Interviewer: The target is a response regulator transcription factor from Phocaeicola plebeius, possibly just one domain of it: MLKSADINELTLAIQTILKGGQYLCKRFKTILNRMQTEEQIKEQLTLREMEVLQAIAKGFNTREIADLLHVSNNTIETHRKSLMSKLEARNAVDLVLKAINLGIIPLDSK

The starting binder is an antibody Fv: VH: QVHLVQSGSELKKPGASVKVSCKASGYTFTDHAMKWVRQAPGQGLEWMGWILTSSGRPAYAQGFTGRFVFSLDTSVDTAFLEISSLKTEDTGIYYCATSDADDEDEDGGTLFGLDVWGRGTLVTVSS VL: QSVLTQPPSASGTPGQSVNISCSGSSSISGFLGVYWYQQLPGTAPKLLIYRDNKRPSGVPDRFSGSKSDTSASLAISGLRSEDEADYYCATGVLGSLDLLFGGGTKLTVL

Co-folded model of the target and the binder:
Amino acid sequence: MLKSADINELTLAIQTILKGGQYLCKRFKTILNRMQTEEQIKEQLTLREMEVLQAIAKGFNTREIADLLHVSNNTIETHRKSLMSKLEARNAVDLVLKAINLGIIPLDSK
Amino acid sequence: QVHLVQSGSELKKPGASVKVSCKASGYTFTDHAMKWVRQAPGQGLEWMGWILTSSGRPAYAQGFTGRFVFSLDTSVDTAFLEISSLKTEDTGIYYCATSDADDEDEDGGTLFGLDVWGRGTLVTVSS
Amino acid sequence: QSVLTQPPSASGTPGQSVNISCSGSSSISGFLGVYWYQQLPGTAPKLLIYRDNKRPSGVPDRFSGSKSDTSASLAISGLRSEDEADYYCATGVLGSLDLLFGGGTKLTVL
């Protein structure tokens, strides 16, 4: 037997569908907001920033990334700063954790 | 002027080893990661991985984490690919390649824009 | 299992235009730059297009690249007999510092 709160929530969902609307519960809304945030951040990252982020996540330092991409150390540091700003990260560890949590890079990437 | 010279063809039996060399010239060797690509007879290109020439740190693609070893000799600007316990399916052309694009902006420079290639080393593994 | 699919062959006559497609499998969530390589018979590959639509110095502008979310195309206008070669698309994949090659397209100029 459904509780009265469950019945009210179900009724609202049905009424929303019947009016051609979209029903969003708290849990569903949280999922949608996360998906929108992930897409927004992905759109802000340049291709070079994504390459640098992938390399940071694999544990490469600034000199190694510069070698890999054939750019100066200063260029890589500029990209690291841009990544920190865009993902609101305090350091490289925080940057990688936020990128994983946002689904920008996979948790078990090699 | 930028140039990669690979060692000559190799004919080997299963179980043997081979070491392919790739000598670089015309650029600062330690500023450019060296990439390796395989092409089996009549097949397409296959990514093997790369080695950082600044540190000697390699990374291998899936399927190349066992018998394949990348190494360097920076005193002679040379990268090496060694394949141990050769199998007949290791037969193919092995290319070294790198990027020479000197482009510092976000649209230039390339992780995978390999614009300098060796001519390839044919390794034939036959019993 | 990430796969890039190209048509195995394409053909045209001198002066015509041709497009070579490159499609990512459903497991590919996004491209990290699309690259195109030309391989003339018996030679090493040559870079034609990098980072989706850019041409290295010395590549004529009749070669052009385009991409969408999970597909890419190489366009060759004003076909010449010397364009007869194998063409490979390639891309970086999220969570990897590896390049994924397509199976290649053999272009015949009739």

Where do they meet?

Designer: On a mostly helical face of the target, where hydrophobic Phe60, Leu68 and Leu69 lie among charged residues such as Arg48, Glu51, Glu64 and Asp67. H: and L: mark the antibody's heavy and light chains, each numbered sequentially, and unprefixed residues are the target's. H:Leu52 rests against Phe60 and Leu68, H:Leu111 against Leu68 and Leu69, and L:Leu97 against Ala55 and Phe60. All structures and binding outcomes here are computed predictions, not measurements.

Interviewer: The first candidate combines H:W50Q and L:F31N. How does it fare?

Designer: It outperforms the start in silico and becomes the parent, the design that new mutations build on. In CDR-L1, L:Phe31 has no stable contact, whereas the asparagine's amide hydrogen-bonds to the backbone of Leu45. In CDR-H2, H:Trp50 leans on Phe60 and Leu68, while the smaller glutamine only grazes Leu68. H:Asp107 also gains a hydrogen bond to Thr75. The new polar contacts may outweigh the lost packing, but neither mutation can be credited alone.

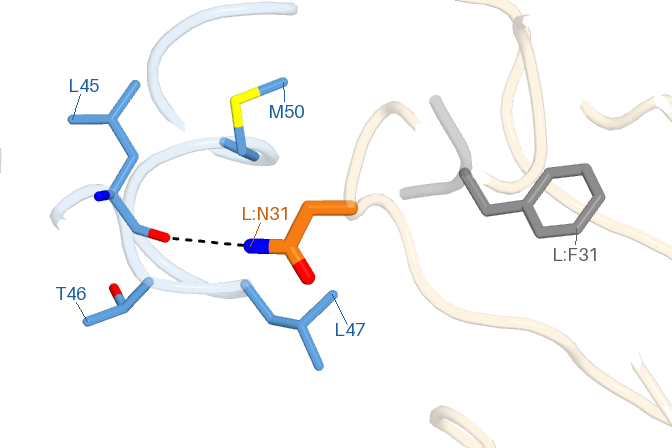
L:F31N near target Leu45, Thr46, Leu47 and Met50, with the old binder laid onto the new pose, the old side chain gray, the new one orange and target residues blue. The close-ups each come from a single predicted structure, whose polar contacts are dashed; the text counts only contacts that most of the models share.

Interviewer: What about H:L111R with L:N31T?

Designer: That candidate underperforms badly in silico, and the model cannot place it reliably. In the parent, H:Leu111 of CDR-H3 nestles against Glu51, Leu68 and Leu69. Arginine could pair with Glu51, but would probably push a charge against the leucines. Threonine, shorter than asparagine, may also miss Leu45. Either could be responsible.

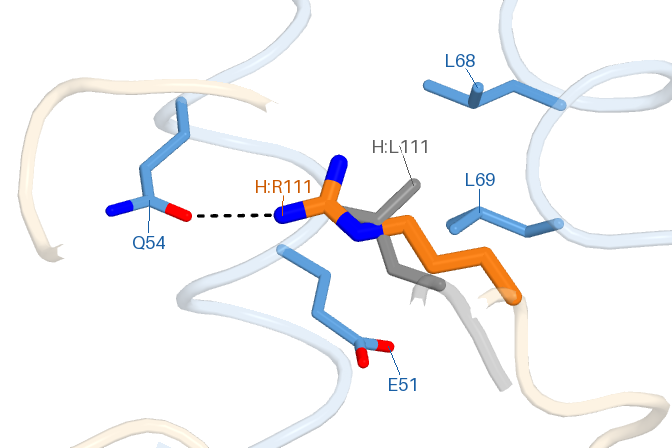
H:L111R beside target Glu51, Gln54, Leu68 and Leu69.

Interviewer: And H:G108S on its own?

Designer: By the model, it is less likely to bind than the parent. H:Gly108 lightly brushes Arg48, Leu69, His70 and Val71, and serine keeps no lasting contact. Its neighbors suffer too: H:Asp107 loses its hydrogen bonds to Arg48 and Thr75, and H:Gly109 its bond to Leu69. Glycine allows backbone angles that other residues resist, so this stretch of CDR-H3 may need it to fit.

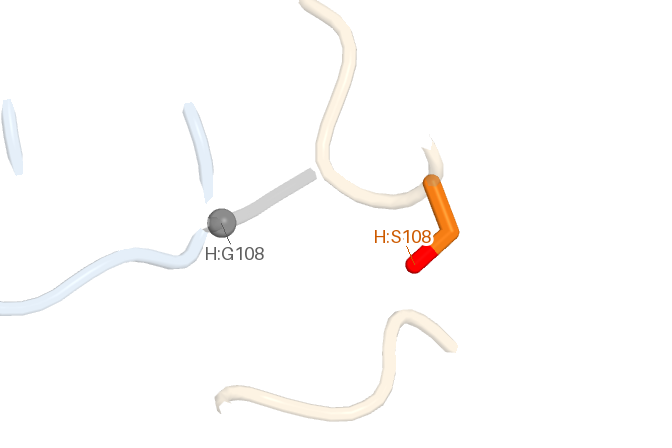
H:G108S, with the old binder laid onto the new pose and no target residue near enough to draw.

Interviewer: Next door, what does H:G109I do?

Designer: It also underperforms in silico. The backbone of H:Gly109 hydrogen-bonds to Arg48 and to the backbone of Leu69, while isoleucine merely skims Arg48. H:Asp107 again loses its bonds. A branched side chain presumably keeps the loop from lying close, and new contacts with Asp67 and His70 elsewhere do not compensate.

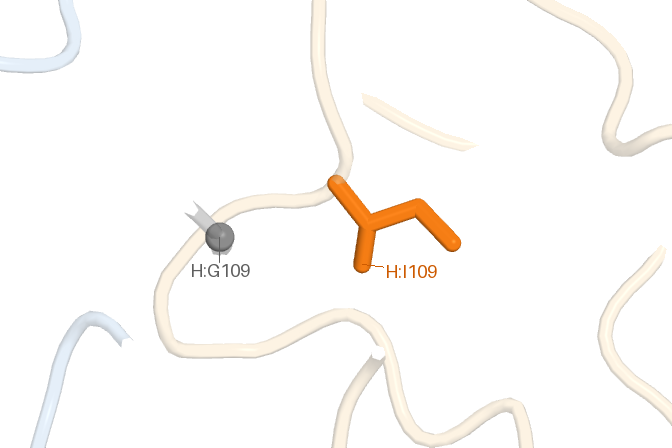
H:G109I, with the old binder laid onto the new pose and no target residue within drawing range.

Interviewer: How does H:L52D with L:G95R turn out?

Designer: The model finds it far less likely to bind, with no convincing docked arrangement. H:Leu52 sits against Phe60, Glu64 and Leu68, so aspartate would put a negative charge beside both hydrophobic and acidic residues. In CDR-L3, L:Gly95 hydrogen-bonds through its backbone to Gln54, where arginine might be too bulky. The pair doesn't separate those explanations.

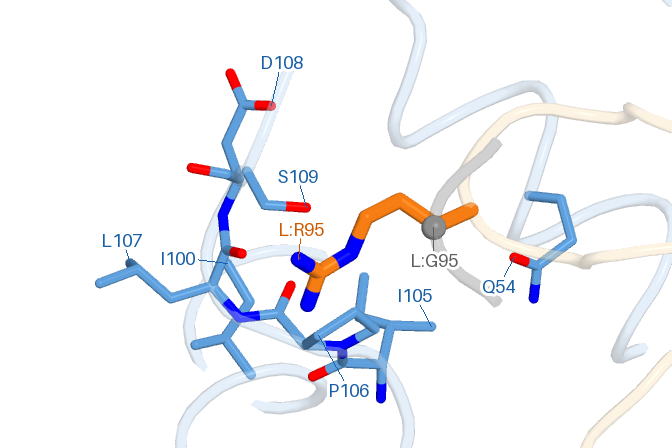
L:G95R laid onto the parent's pose, with target Gln54, Ile100 and Ile105 through Ser109.

Interviewer: Take H:E106D together with L:N31V.

Designer: The parent outperforms this one in silico and stays. H:Glu106 lies against Arg48, and the shorter aspartate makes only glancing contact with Arg48 and His79. Valine's side chain cannot hydrogen-bond, so the link from L:Asn31 to Leu45 gives way to a faint touch on Leu47. CDR-H3 also loses bonds to Thr75 and Leu69. Both mutations plausibly contribute.

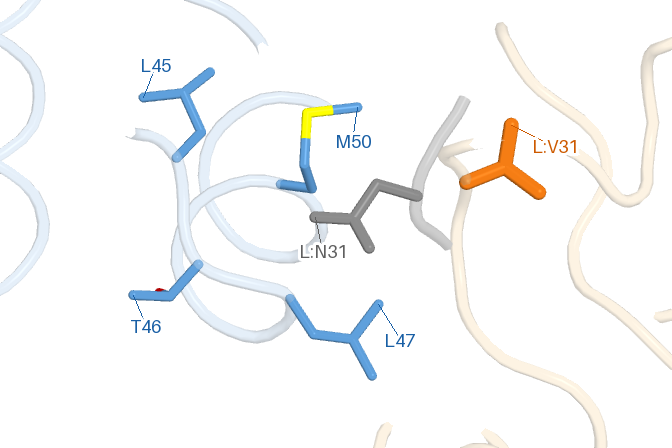
L:N31V near target Leu45, Thr46, Leu47 and Met50.

Interviewer: What happens with H:L52F?

Designer: It performs about level with the parent in silico and is not kept. Phenylalanine meets Phe60, Glu64 and Leu68 just as leucine does, and gains and losses elsewhere seem to cancel. The spot apparently accepts a larger hydrophobic side chain without rewarding it.

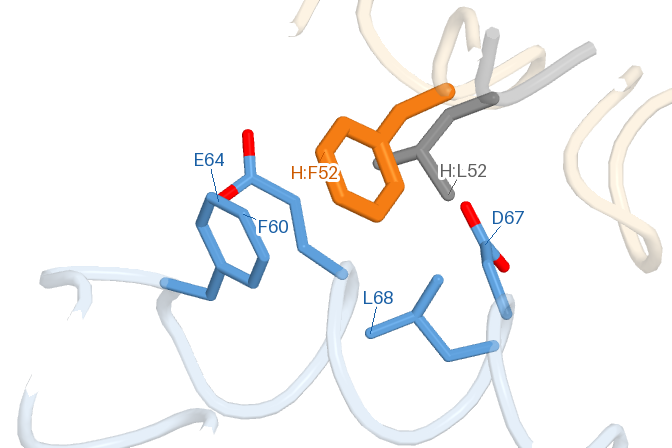
H:L52F with target Phe60, Glu64, Asp67 and Leu68.

Interviewer: And H:D102N?

Designer: By the model, it is about as likely to bind as the parent, which remains. H:Asp102 in CDR-H3 hardly reaches His70, and asparagine has no consistent partner. The charge here seems to matter little.

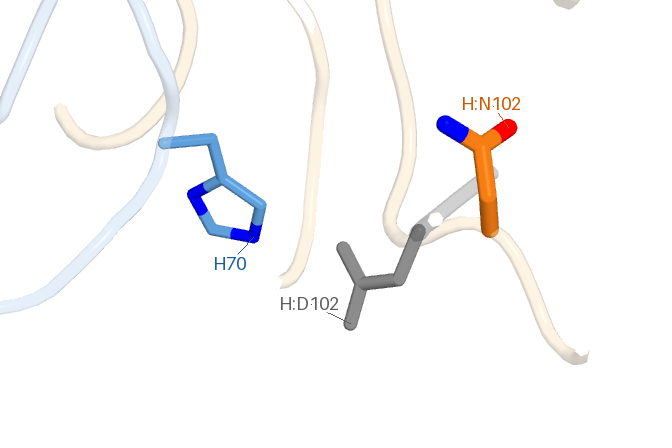
H:D102N near target His70.

Interviewer: What comes of H:T53S with H:S54G?

Designer: This candidate outperforms the parent in silico and replaces it. Neither threonine nor serine at H:53 holds a contact, and glycine actually gives up the hydrogen bond from H:Ser54 to Asp67. Meanwhile H:Leu52 now rests on Asp67. A trimmer CDR-H2 may settle more comfortably, but the contacts don't fully explain the gain or show which mutation provides it.

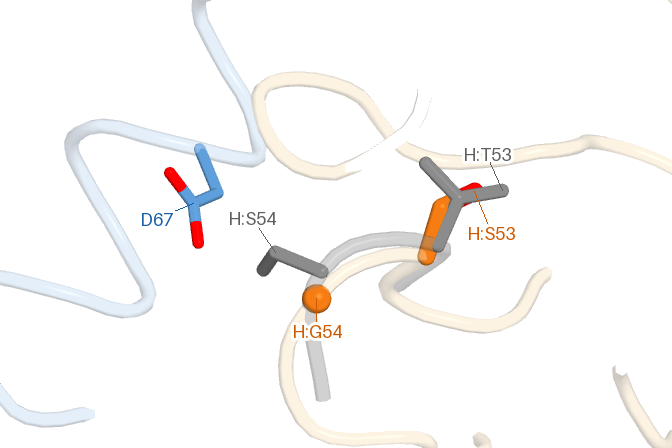
H:T53S and H:S54G beside target Asp67.

Interviewer: How about L:G30L with L:L97W?

Designer: It underperforms by a wide margin in silico, and no dependable complex emerges. L:Leu97 in CDR-L3 fits among Gln54, Ala55, Lys58, Phe60 and Leu68, a space tryptophan may overfill. L:Gly30 only just meets Met50, and leucine there could distort CDR-L1, so the cause is uncertain.

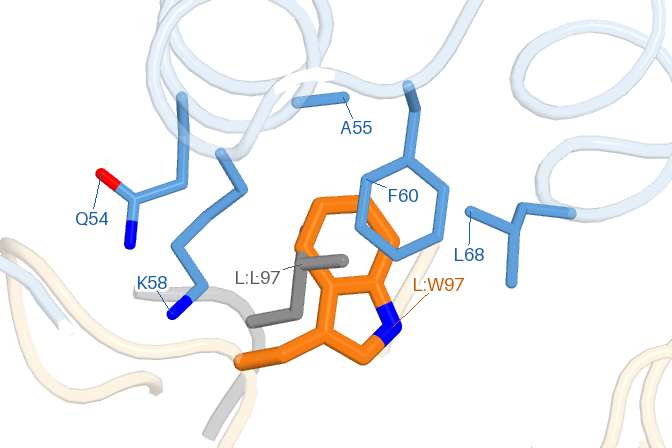
L:L97W among target Gln54, Ala55, Lys58, Phe60 and Leu68.

Interviewer: And H:D102T with L:L97F?

Designer: That candidate is much less likely to bind, by the model. Yet phenylalanine touches the same target residues as L:Leu97, and H:102 is out of contact before and after, so the contacts don't account for the drop. Since H:102 tolerates asparagine, I suspect the aromatic ring fits poorly, though threonine could alter the loop.

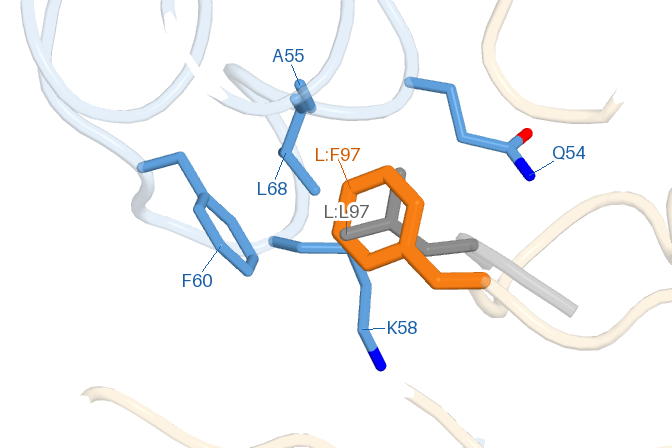
L:L97F among target Gln54, Ala55, Lys58, Phe60 and Leu68.

Interviewer: What does H:L52K do alone?

Designer: In silico it underperforms heavily, leaving the model unsure where the antibody sits. H:Leu52 touches Glu64 and Asp67, which might seem to invite lysine, but it also covers Phe60 and Leu68. With phenylalanine tolerated and the aspartate candidate also far behind, I infer that this position needs a hydrophobic side chain.

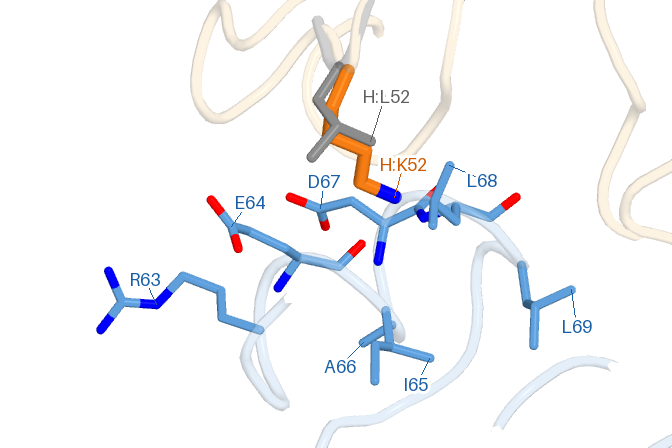
H:L52K laid onto the parent's pose, with target Arg63 through Leu69.

Interviewer: What about H:T110I plus L:L32W?

Designer: Here the model makes binding far less likely and offers no trustworthy placement. L:Leu32 lies against Met50 and Gln54, where tryptophan could crowd the helix. H:Thr110 sits at the fringe of Arg48, Glu51, Leu68 and Leu69, and isoleucine might disturb the neighboring backbone bonds. Neither effect is isolated.

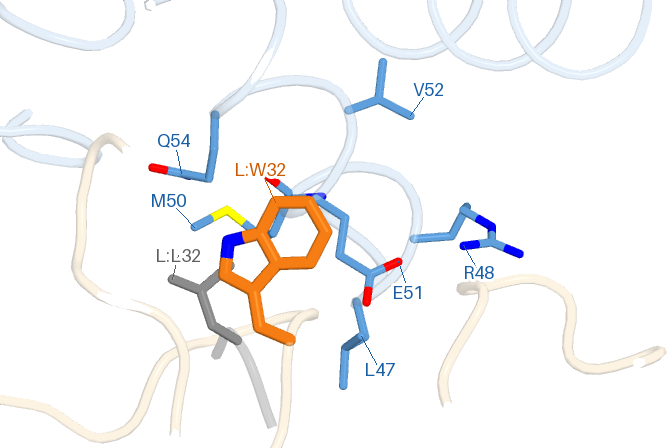
L:L32W laid onto the parent's pose, with target Leu47, Arg48, Met50, Glu51, Val52 and Gln54.

Interviewer: And H:D100L?

Designer: It is more likely to bind, by the model, and becomes the parent. H:Asp100 in CDR-H3 has a backbone-mediated hydrogen bond with His70, which leucine only brushes. L:Leu32 gains contact with Glu51, while H:Leu111 loses its backbone bond to that residue. These changes don't clearly explain the improvement. Removing a charge from a very acidic loop may help, although doing so at H:102 makes little difference.

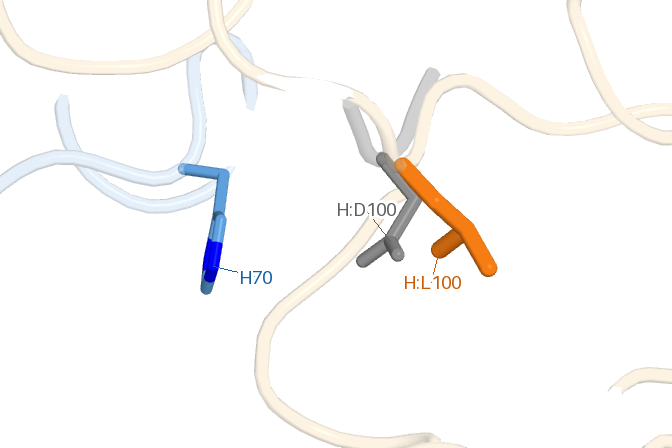
H:D100L near target His70.

Interviewer: Which design is best overall?

Designer: That one, carrying H:W50Q, H:T53S, H:S54G, H:D100L and L:F31N. It far outperforms the start in silico, though its predicted interface is only moderately confident. Its sequence is: VH: QVHLVQSGSELKKPGASVKVSCKASGYTFTDHAMKWVRQAPGQGLEWMGQILSGSGRPAYAQGFTGRFVFSLDTSVDTAFLEISSLKTEDTGIYYCATSLADDEDEDGGTLFGLDVWGRGTLVTVSS VL: QSVLTQPPSASGTPGQSVNISCSGSSSISGNLGVYWYQQLPGTAPKLLIYRDNKRPSGVPDRFSGSKSDTSASLAISGLRSEDEADYYCATGVLGSLDLLFGGGTKLTVL

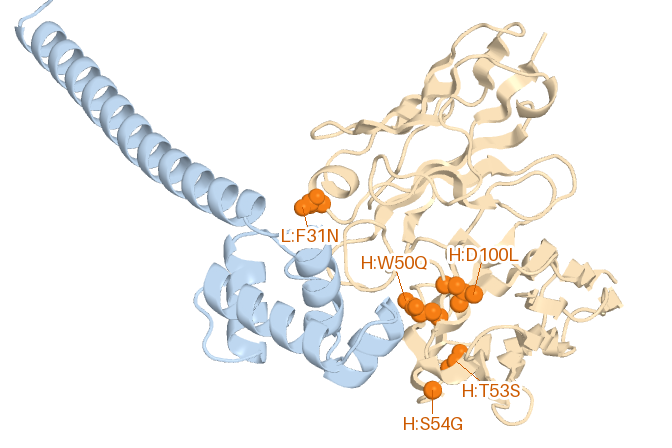
The whole final complex, with the target pale blue, the binder pale orange and side chains that differ from the start as orange spheres.

Interviewer: So what does this target want from a binder?

Designer: The predictions favor hydrophobic side chains over Phe60, Leu68 and Leu69: leucine or phenylalanine at H:52, and leucines at H:111 and L:97, with L:Leu32 against Met50. They favor glycines at H:108 and H:109, which seem to let CDR-H3 hydrogen-bond to Arg48, Leu69 and Thr75, and leucine over aspartate at H:100.

Around that core, the best design pairs H:Arg57 with Glu64 and L:Arg51 with Glu51, bonds L:Asn31 to Leu45 and L:Gly95 to Gln54, and keeps H:53 and H:54 small.

The clearest things to avoid are lysine at H:52, despite the nearby acids, and side chains on those CDR-H3 glycines. On evidence from paired mutations only, the predictions also disfavor aspartate at H:52, arginine at H:111 or L:95, and large aromatics at L:32 or L:97.